# Side-chain changes in a nanobody modelled against DsrE

An asparagine on a helix of the sulfur reduction protein DsrE marked the site studied here, hydrogen-bonding to the backbone of a nanobody's CDR3 loop. No binding was measured for this document; every structure and effect was predicted.

Target sequence: MNTDGKEKLFVVVNASGFNNMGRVKTALMFATVAAGADYRSVLYTVQDGVDIMIKGEIGKHEKCVPGSPSLSRRLNEALDAGVEILCCSQAVKNKGVEKKDLITGVGIAGAMTLIQLTAQARGILTF

Starting nanobody: QVQLVESGGGLVQPGGSLRLSCAASGFIRGIFLIGWYRQAPGKQRELVARFFWHWDIEYADSVKGRFTISGDNAKNTVYLQMNSLKPEDTAVYYCNAERHKAGNYGEIEEYWGQGTQVTVSS

Structure prediction before any mutation:
Amino acid sequence: MNTDGKEKLFVVVNASGFNNMGRVKTALMFATVAAGADYRSVLYTVQDGVDIMIKGEIGKHEKCVPGSPSLSRRLNEALDAGVEILCCSQAVKNKGVEKKDLITGVGIAGAMTLIQLTAQARGILTF
Amino acid sequence: QVQLVESGGGLVQPGGSLRLSCAASGFIRGIFLIGWYRQAPGKQRELVARFFWHWDIEYADSVKGRFTISGDNAKNTVYLQMNSLKPEDTAVYYCNAERHKAGNYGEIEEYWGQGTQVTVSS
């Protein structure tokens, strides 16, 4: 892995949780599109967005809606495309969540990491 | 569908240095763990050093301060710089990577290279 100062960085920040799954799906979809366009795509979750990344929580909340991709499908698509997913360390702490409770492959990072990522990003979307 | 190829092993005197390379190819998107393990004769394979994405680096206690893992994303290559080598570092060194199974974030696929021999002796 190389941190060569990738100039082609795209950041999606998601604060939305299970009470607004449509926004969560949209955040995942755009992160996926960015990865498909050869951006280094990072989804940074804060507040209620952290709940999405807790093991087993998607299965408790998602519903099968005809004609609409499930939250699980959107997450699978993002991970298959190589989207890097980070949870805000303060939000994780506030929720009493440990790294072992998060979906495998999801990282934890602080506010300074988000600032550095967005300062380097070619594009930023928030949800 | 991920291929890992190690190189850089060899014979070196105690106190010497070697740099191992692991070139990754194939479907490498989504690799979230990549790094090095080693296996000495008669022993179990053990972690040496690994990346979690770009943020976390984990080292075995026995190599901290002597070994450094790094990467070159343009070449899809991970390196292990081994300094102050000791006879107990003699082992076959393996590159290892993990990613989610396509379409199933609950399952992990693991990939191994062929290994490269490192021998530290007078």
């Amino acid at each position: 892995m190389n941190t060569d100062g990738k100039e082609k960085l795209f950041v999606v920040v998601n604060a939305s949780g299970f009470n607004n799954m449509g926004r969560v799906k949209t955040a995942l979809m755009f992160a996926t599109v960015a990865a498909g366009a050869d951006y280094r795509s990072v989804l940074y979750t804060v507040q209620d967005g952290v709940d999405i990344m807790i093991k087993g929580e998607i299965g408790k909340h998602e519903k099968c809606v005809p004609g609409s991709p499930s939250l699980s499908r959107r997450l699978n698509e993002a991970l298959d495309a190589g989207v890097e997913i980070l949870c805000c360390s303060q939000a994780v702490k506030n929720k009493g969540v440990e790294k072992k409770d998060l979906i495998t492959g999801v990282g934890i990072a602080g506010a300074m990491t988000l600032i550095q990522l967005t300062a380097q990003a070619r594009g930023i979307l928030t949800f | 569908q991920v291929q890992l190829v190690e190189s850089g092993g060899g014979l070196v005197q105690p106190g010497g240095s070697l740099r191992l390379s692991c070139a990754a190819s194939g479907f490498i998107r989504g690799i979230f763990l990549i790094g090095w393990y080693r296996q000495a004769p008669g022993k179990q394979r053990e972690l040496v050093a690994r990346f979690f994405w770009h943020w976390d680096i984990e080292y075995a206690d026995s190599v901290k301060g002597r070994f450094t893992i790094s990467g070159d994303n343009a070449k899809n290559t991970v390196y292990l710089q081994m300094n102050s080598l000791k006879p107990e570092d003699t082992a076959v060194y393996y590159c290892n990577a993990e990613r989610h199974k396509a379409g199933n974030y609950g399952e992990i696929e693991e990939y191994w290279g062929q290994g490269t021999q490192v021998t530290v002796s007078s």

Numbering was sequential along each chain, not by an antibody scheme. The asparagine was target Asn76. Beside it, binder CDR1 and CDR2 covered the target's Thr104–Gly107 loop, and CDR2 reached the strands carrying target Arg40, Glu84 and Leu86. All changes were in the binder, and each variant was compared with the parent sequence, the best design up to that point.

## 1. p.Phe52Leu/p.Trp53Gly/p.His54Arg/p.Trp55Tyr

In CDR2, Phe52 lay against target Gly105–Gly107, Trp53 and Trp55 flanked target Glu84, and His54 hydrogen-bonded to target Arg40 and Glu84. Following these changes, the complex showed severely impaired predicted binding. The variant could not be placed reliably and was dropped. Losing so much aromatic surface may have been responsible, but no single change could be blamed.

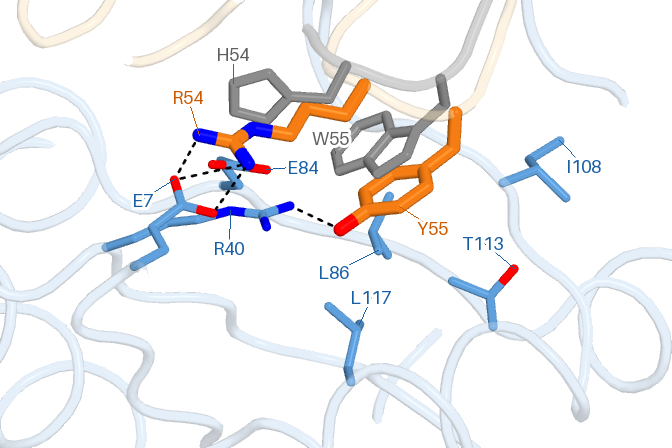
Changes p.Trp55Tyr/p.His54Arg near target Glu7, Arg40, Glu84 and Leu86, with old side chains gray, new ones orange and target residues blue. The close-ups each come from a single predicted structure, whose polar contacts are dashed; a bond that most other predictions lack is treated as absent in the text.

## 2. p.Phe32Leu/p.Arg99Tyr

CDR1 Phe32 rested on target Thr104 and Gly105, while CDR3 Arg99 grazed target Asp80. Against the parent sequence, the pair was predicted to lose heavily on binding, and it was discarded. No dependable binding geometry emerged. Removing either the ring over the loop or the positive charge near the aspartate could have contributed.

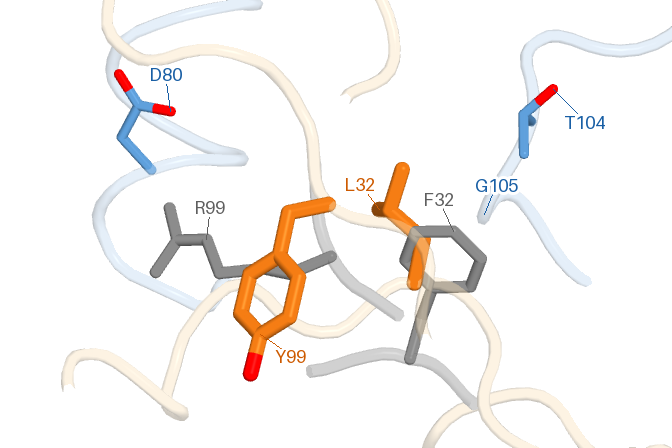
Changes p.Phe32Leu/p.Arg99Tyr with target Asp80, Thr104 and Gly105.

## 3. p.His54Arg

CDR2 His54 touched target Thr3 and hydrogen-bonded to target Arg40 and Glu84. Applied to this binder, p.His54Arg was predicted to be beneficial for binding, and the variant became the parent sequence. The arginine formed a salt bridge with target Glu7 and lay against target Arg40. Its reach to the glutamate probably outweighed the repulsion from the neighbouring positive charge.

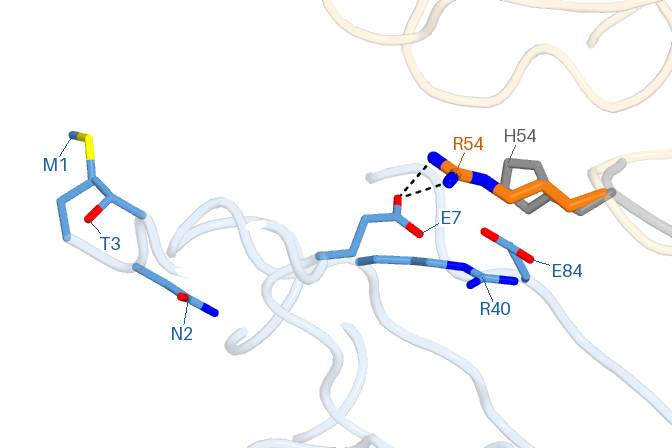
Change p.His54Arg with target Thr3, Glu7, Arg40 and Glu84.

## 4. p.Ile31Val/p.Phe52Val

CDR1 Ile31 had no persistent target contact, whereas CDR2 Phe52 covered target Gly105–Gly107. Following p.Ile31Val/p.Phe52Val, the complex showed impaired binding in the model, so the parent sequence stayed. Val31 remained off the interface and Val52 only brushed target Gly105, although binder Asp56 gained a salt bridge with target Lys99. Valine may have been too short at 52, but an effect of Val31 on loop shape was not excluded.

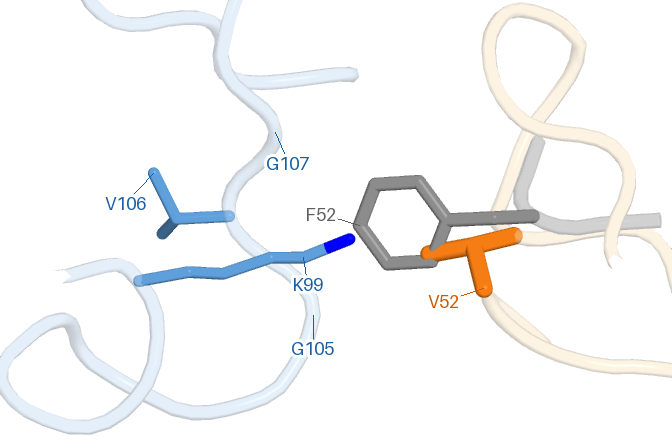
Change p.Phe52Val with target Lys99 and Gly105–Gly107.

## 5. p.Arg54Glu

CDR2 Arg54 paired with target Glu7 while lying close to target Arg40. Against the parent sequence, p.Arg54Glu was predicted to lose on binding and was not kept. Glu54 formed a salt bridge with target Arg40, as did binder Asp56 with target Lys99, but the Glu7 pairing disappeared, along with a hydrogen bond from binder Arg29 to the target Ala81 backbone. With target Glu7 and Glu84 nearby, this patch apparently preferred a positive charge.

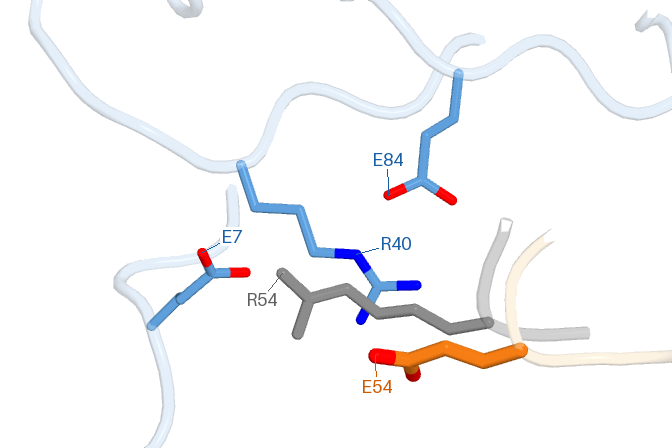
Change p.Arg54Glu with target Glu7, Arg40 and Glu84.

## 6. p.Gly103Thr

The backbone of CDR3 Gly103 hydrogen-bonded to target Asn76 and Asp80. Applied here, p.Gly103Thr was predicted to be detrimental to binding, and glycine was retained. Thr103 kept only the bond to Asn76. Glycine permits backbone angles that a β-branched residue disfavors, so threonine may have strained the loop.

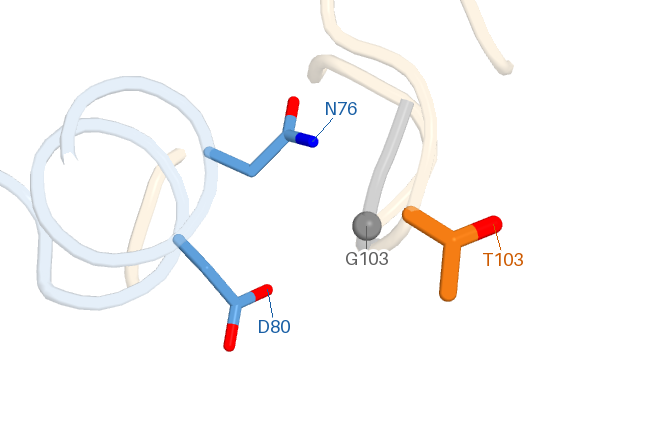
Change p.Gly103Thr with target Asn76 and Asp80.

## 7. p.Trp55Tyr/p.Asp56Glu

CDR2 Trp55 contacted target Val42, Leu86, Thr113 and Leu117 and hydrogen-bonded to target Glu84; Asp56 only skimmed target Lys99. Following p.Trp55Tyr/p.Asp56Glu, the complex showed improved predicted binding, and both changes were carried forward. Tyr55 covered less hydrophobic surface but stayed on target Leu86 and hydrogen-bonded to both Arg40 and Glu84. Glu56, a methylene longer than aspartate, formed a salt bridge with target Lys99. Either polar gain could have explained the result.

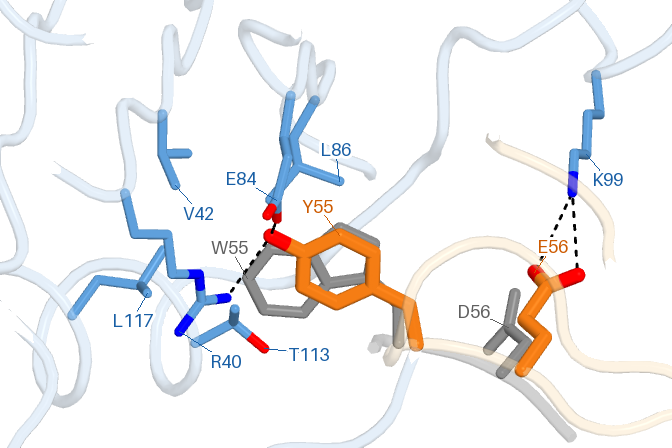
Changes p.Trp55Tyr/p.Asp56Glu with target Arg40, Glu84, Leu86 and Lys99.

## 8. p.Phe27Lys

CDR1 Phe27 made glancing contact with target Asp80. Against the parent sequence, p.Phe27Lys was predicted to roughly tie on binding, and it was not adopted. The lysine found no lasting partner, suggesting that a charge merely near the aspartate added little.

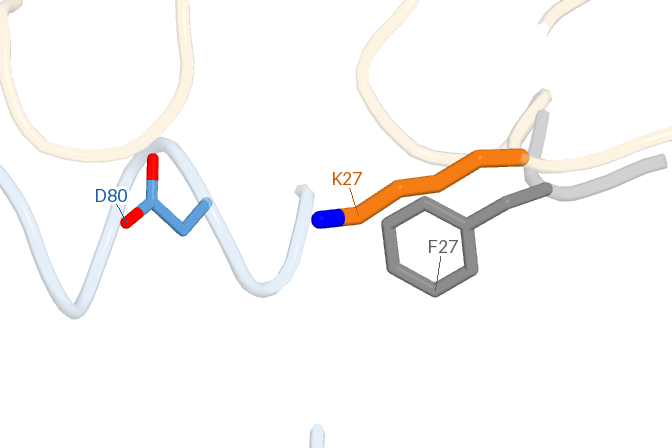
Change p.Phe27Lys with target Asp80.

## 9. p.Phe32Tyr/p.Phe52Leu/p.Gly103Ala/p.Tyr105Phe

Binder Phe32 and Phe52 covered the target's Thr104–Gly107 loop, Gly103 bonded to target Asn76 and Asp80, and Tyr105 nestled among target Ser72, Leu75, Asn76, Leu79 and Ile103. Applied together, the changes were predicted to be strongly detrimental to binding and were rejected. Tyr32 and Phe105 preserved their contacts, but Leu52 touched only target Gly105, Ala103 lost the Asp80 bond, and binder Ile108 left target Thr104. Small losses may have accumulated despite the conservative chemistry.

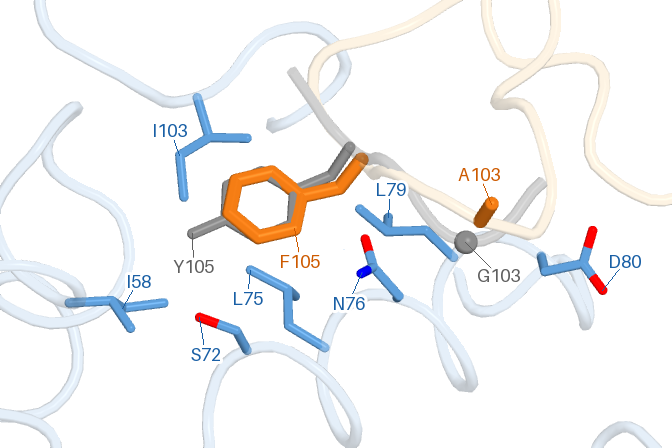
Changes p.Tyr105Phe/p.Gly103Ala with target Leu75, Asn76, Leu79, Asp80 and Ile103.

## 10. p.Glu56Lys/p.Gly103Ser

CDR2 Glu56 paired with target Lys99, and the CDR3 Gly103 backbone bonded to target Asn76 and Asp80. Following these changes, predicted binding was greatly impaired, and the parent sequence stood. The modelled placement was too uncertain to assign contacts. A lysine facing a lysine and a less flexible CDR3 were both plausible causes.

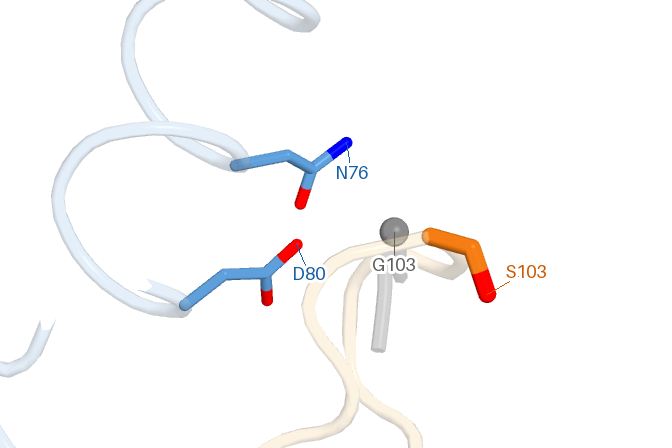
Change p.Gly103Ser near target Asn76 and Asp80, with the variant superimposed on the parent's pose.

## 11. p.Arg29Lys/p.Ile34Leu/p.Phe52Leu/p.Tyr105Lys

CDR1 Arg29 bonded to target Asp38 and the Ala35 backbone, and binder Ile34 had no regular target contact. Binder Phe52 spanned target Lys99 and Gly105–Gly107, while Tyr105 lay among target Leu75, Leu79 and Ile103. Against the parent sequence, this variant was predicted to lose badly on binding and was set aside. Lys29 kept the Ala35 bond but lost the salt bridge, Leu34 stayed clear, Leu52 met only target Gly107, and Lys105 scarcely reached target Asn76. Vacating the hydrophobic patch was a plausible contributor, though not isolated.

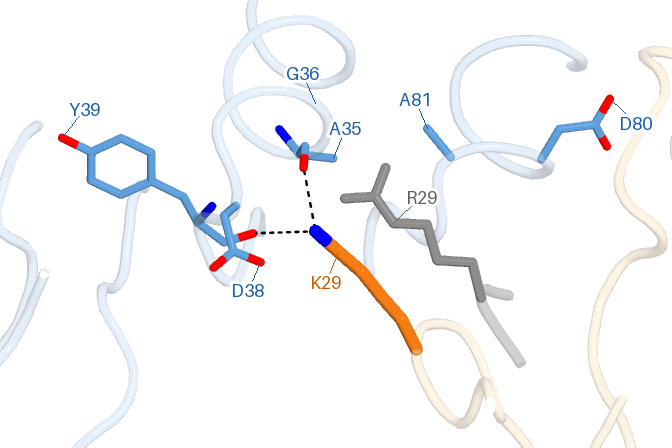
Change p.Arg29Lys with target Ala35, Asp38 and Tyr39.

## 12. p.Arg54Asp/p.Gly103Asn

In this parent sequence, Arg54 formed salt bridges with target Glu7 and Glu84, and Gly103 bonded to target Asn76 and Asp80. Applied to this binder, the pair was predicted to be highly detrimental to binding and was not retained. Asp54 paired with target Arg40 but sat near the like-charged Glu84, while Asn103 kept the backbone bonds. The charge reversal was the more visible liability, consistent with variant 5, although a cost from Asn103 remained possible.

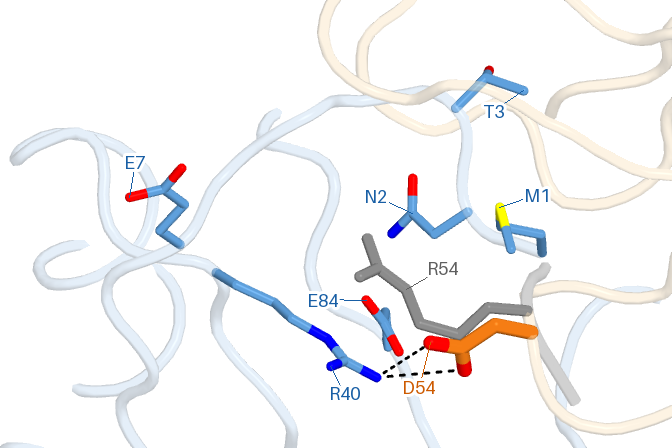
Change p.Arg54Asp with target Met1, Glu7, Arg40 and Glu84.

## 13. p.Gly30Val/p.Ala102Lys/p.Gly106Glu/p.Glu107Ala

CDR1 Gly30 brushed target Leu79 and Gly82. In CDR3, Ala102 grazed target Asp80, and Gly106 and Glu107 made no sustained target contact. Following these changes, the complex showed improved predicted binding, and the variant became the parent sequence.

The new side chains touched the target lightly or not at all. Elsewhere, binder Arg99 gained a salt bridge with target Asp80, Phe27 settled against target Ala81, and Arg29 moved its hydrogen bond from the target Ala35 backbone to that of Tyr39. Binder Tyr105 lost its packing against target Asn76 and Leu79. The benefit was probably indirect, through loop shape, and could not be assigned to one change.

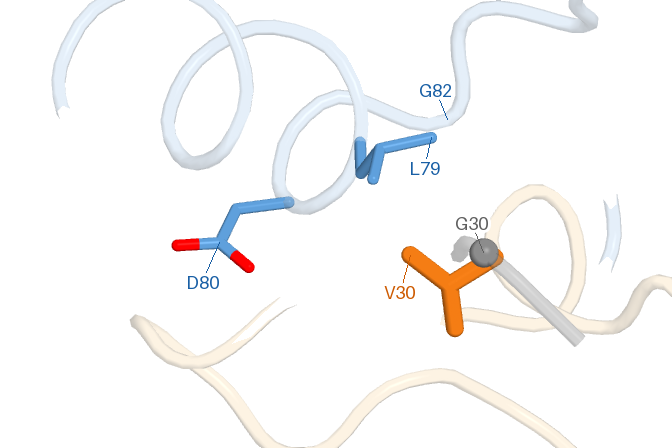
Change p.Gly30Val with target Leu79, Asp80 and Gly82.

## 14. p.Tyr105Ile

CDR3 Tyr105 contacted target Ser72, Leu75 and Ile103, and its backbone bonded to target Asn76. Against the parent sequence, p.Tyr105Ile was predicted to lose on binding by a wide margin, so tyrosine stayed. Ile105 still met the hydrophobic residues, now including target Leu79, but missed Ser72, and binder Asn104 lost its backbone bond to target Asn76. Hydrophobicity alone seemed insufficient; the branched side chain may have displaced the adjoining backbone.

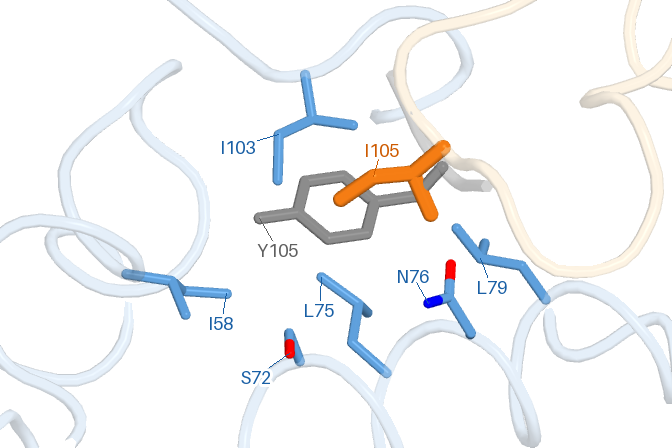
Change p.Tyr105Ile with target Ser72, Leu75, Asn76, Leu79 and Ile103.

## 15. p.Phe32Gln

CDR1 Phe32 lay over target Thr104 and Gly105. Applied alone, p.Phe32Gln was predicted to be very detrimental to binding and was rejected. Gln32 reached only Gly105, and binder Phe27 lost contact with target Ala81. A flexible, polar side chain probably could not replace a flat ring against this loop.

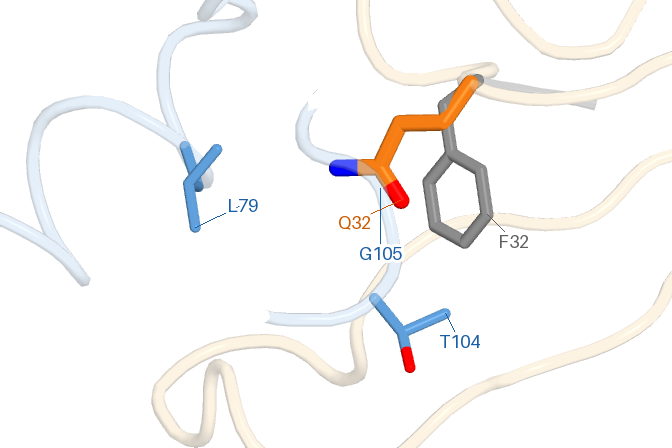
Change p.Phe32Gln with target Leu79, Thr104 and Gly105.

## 16. p.Phe52Leu

CDR2 Phe52 extended across target Lys99 and Gly105–Gly107. Following p.Phe52Leu, the complex showed essentially unchanged predicted binding, and the parent sequence was kept. Leu52 touched only target Gly105, so the ring's wider coverage apparently mattered little here. This suggested that the losses in variants 1, 9 and 11 owed more to the accompanying changes.

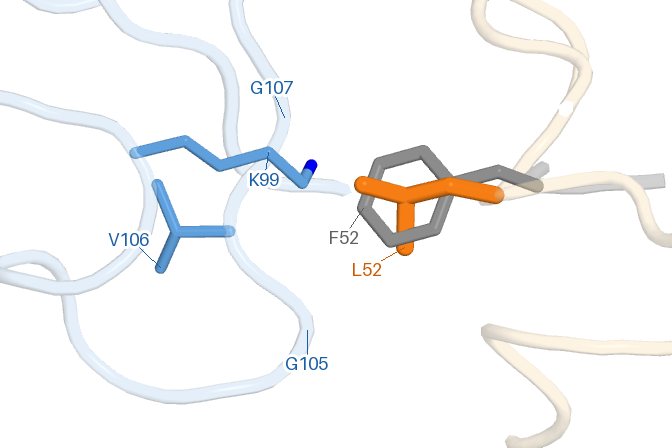
Change p.Phe52Leu with target Lys99 and Gly105–Gly107.

## Final design and requirements of the site

Variant 13 was the best design, with a confidently modelled interface and far better predicted binding than the starting nanobody. It carried p.Gly30Val/p.His54Arg/p.Trp55Tyr/p.Asp56Glu/p.Ala102Lys/p.Gly106Glu/p.Glu107Ala.

Final nanobody: QVQLVESGGGLVQPGGSLRLSCAASGFIRVIFLIGWYRQAPGKQRELVARFFWRYEIEYADSVKGRFTISGDNAKNTVYLQMNSLKPEDTAVYYCNAERHKKGNYEAIEEYWGQGTQVTVSS

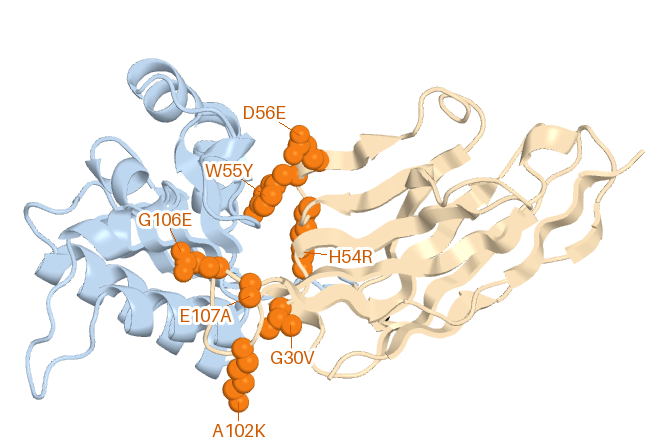
The whole final complex, with the target pale blue, the binder pale orange and side chains differing from the start as orange spheres.

The predictions favored phenylalanine at binder position 32, over target Thr104 and Gly105, and tyrosine at 105, beside target Leu75 and Ile103. They favored glycine at binder 103, where the CDR3 backbone met target Asn76 and Asp80. In CDR2 they favored arginine at 54 for target Glu7, and the combination of Tyr55, for target Arg40 and Glu84, with Glu56, for target Lys99. Binder Arg29, Trp53, Arg99 and His100 also held the interface but were never varied alone. Position 52 accepted phenylalanine or leucine, and position 27 tolerated lysine in an earlier parent sequence.

The predictions disfavored an acid at binder 54, glutamine at 32, threonine at 103 and isoleucine at 105. Every other replacement at 32, 103 or 105 also fared poorly, though only in combination with further changes.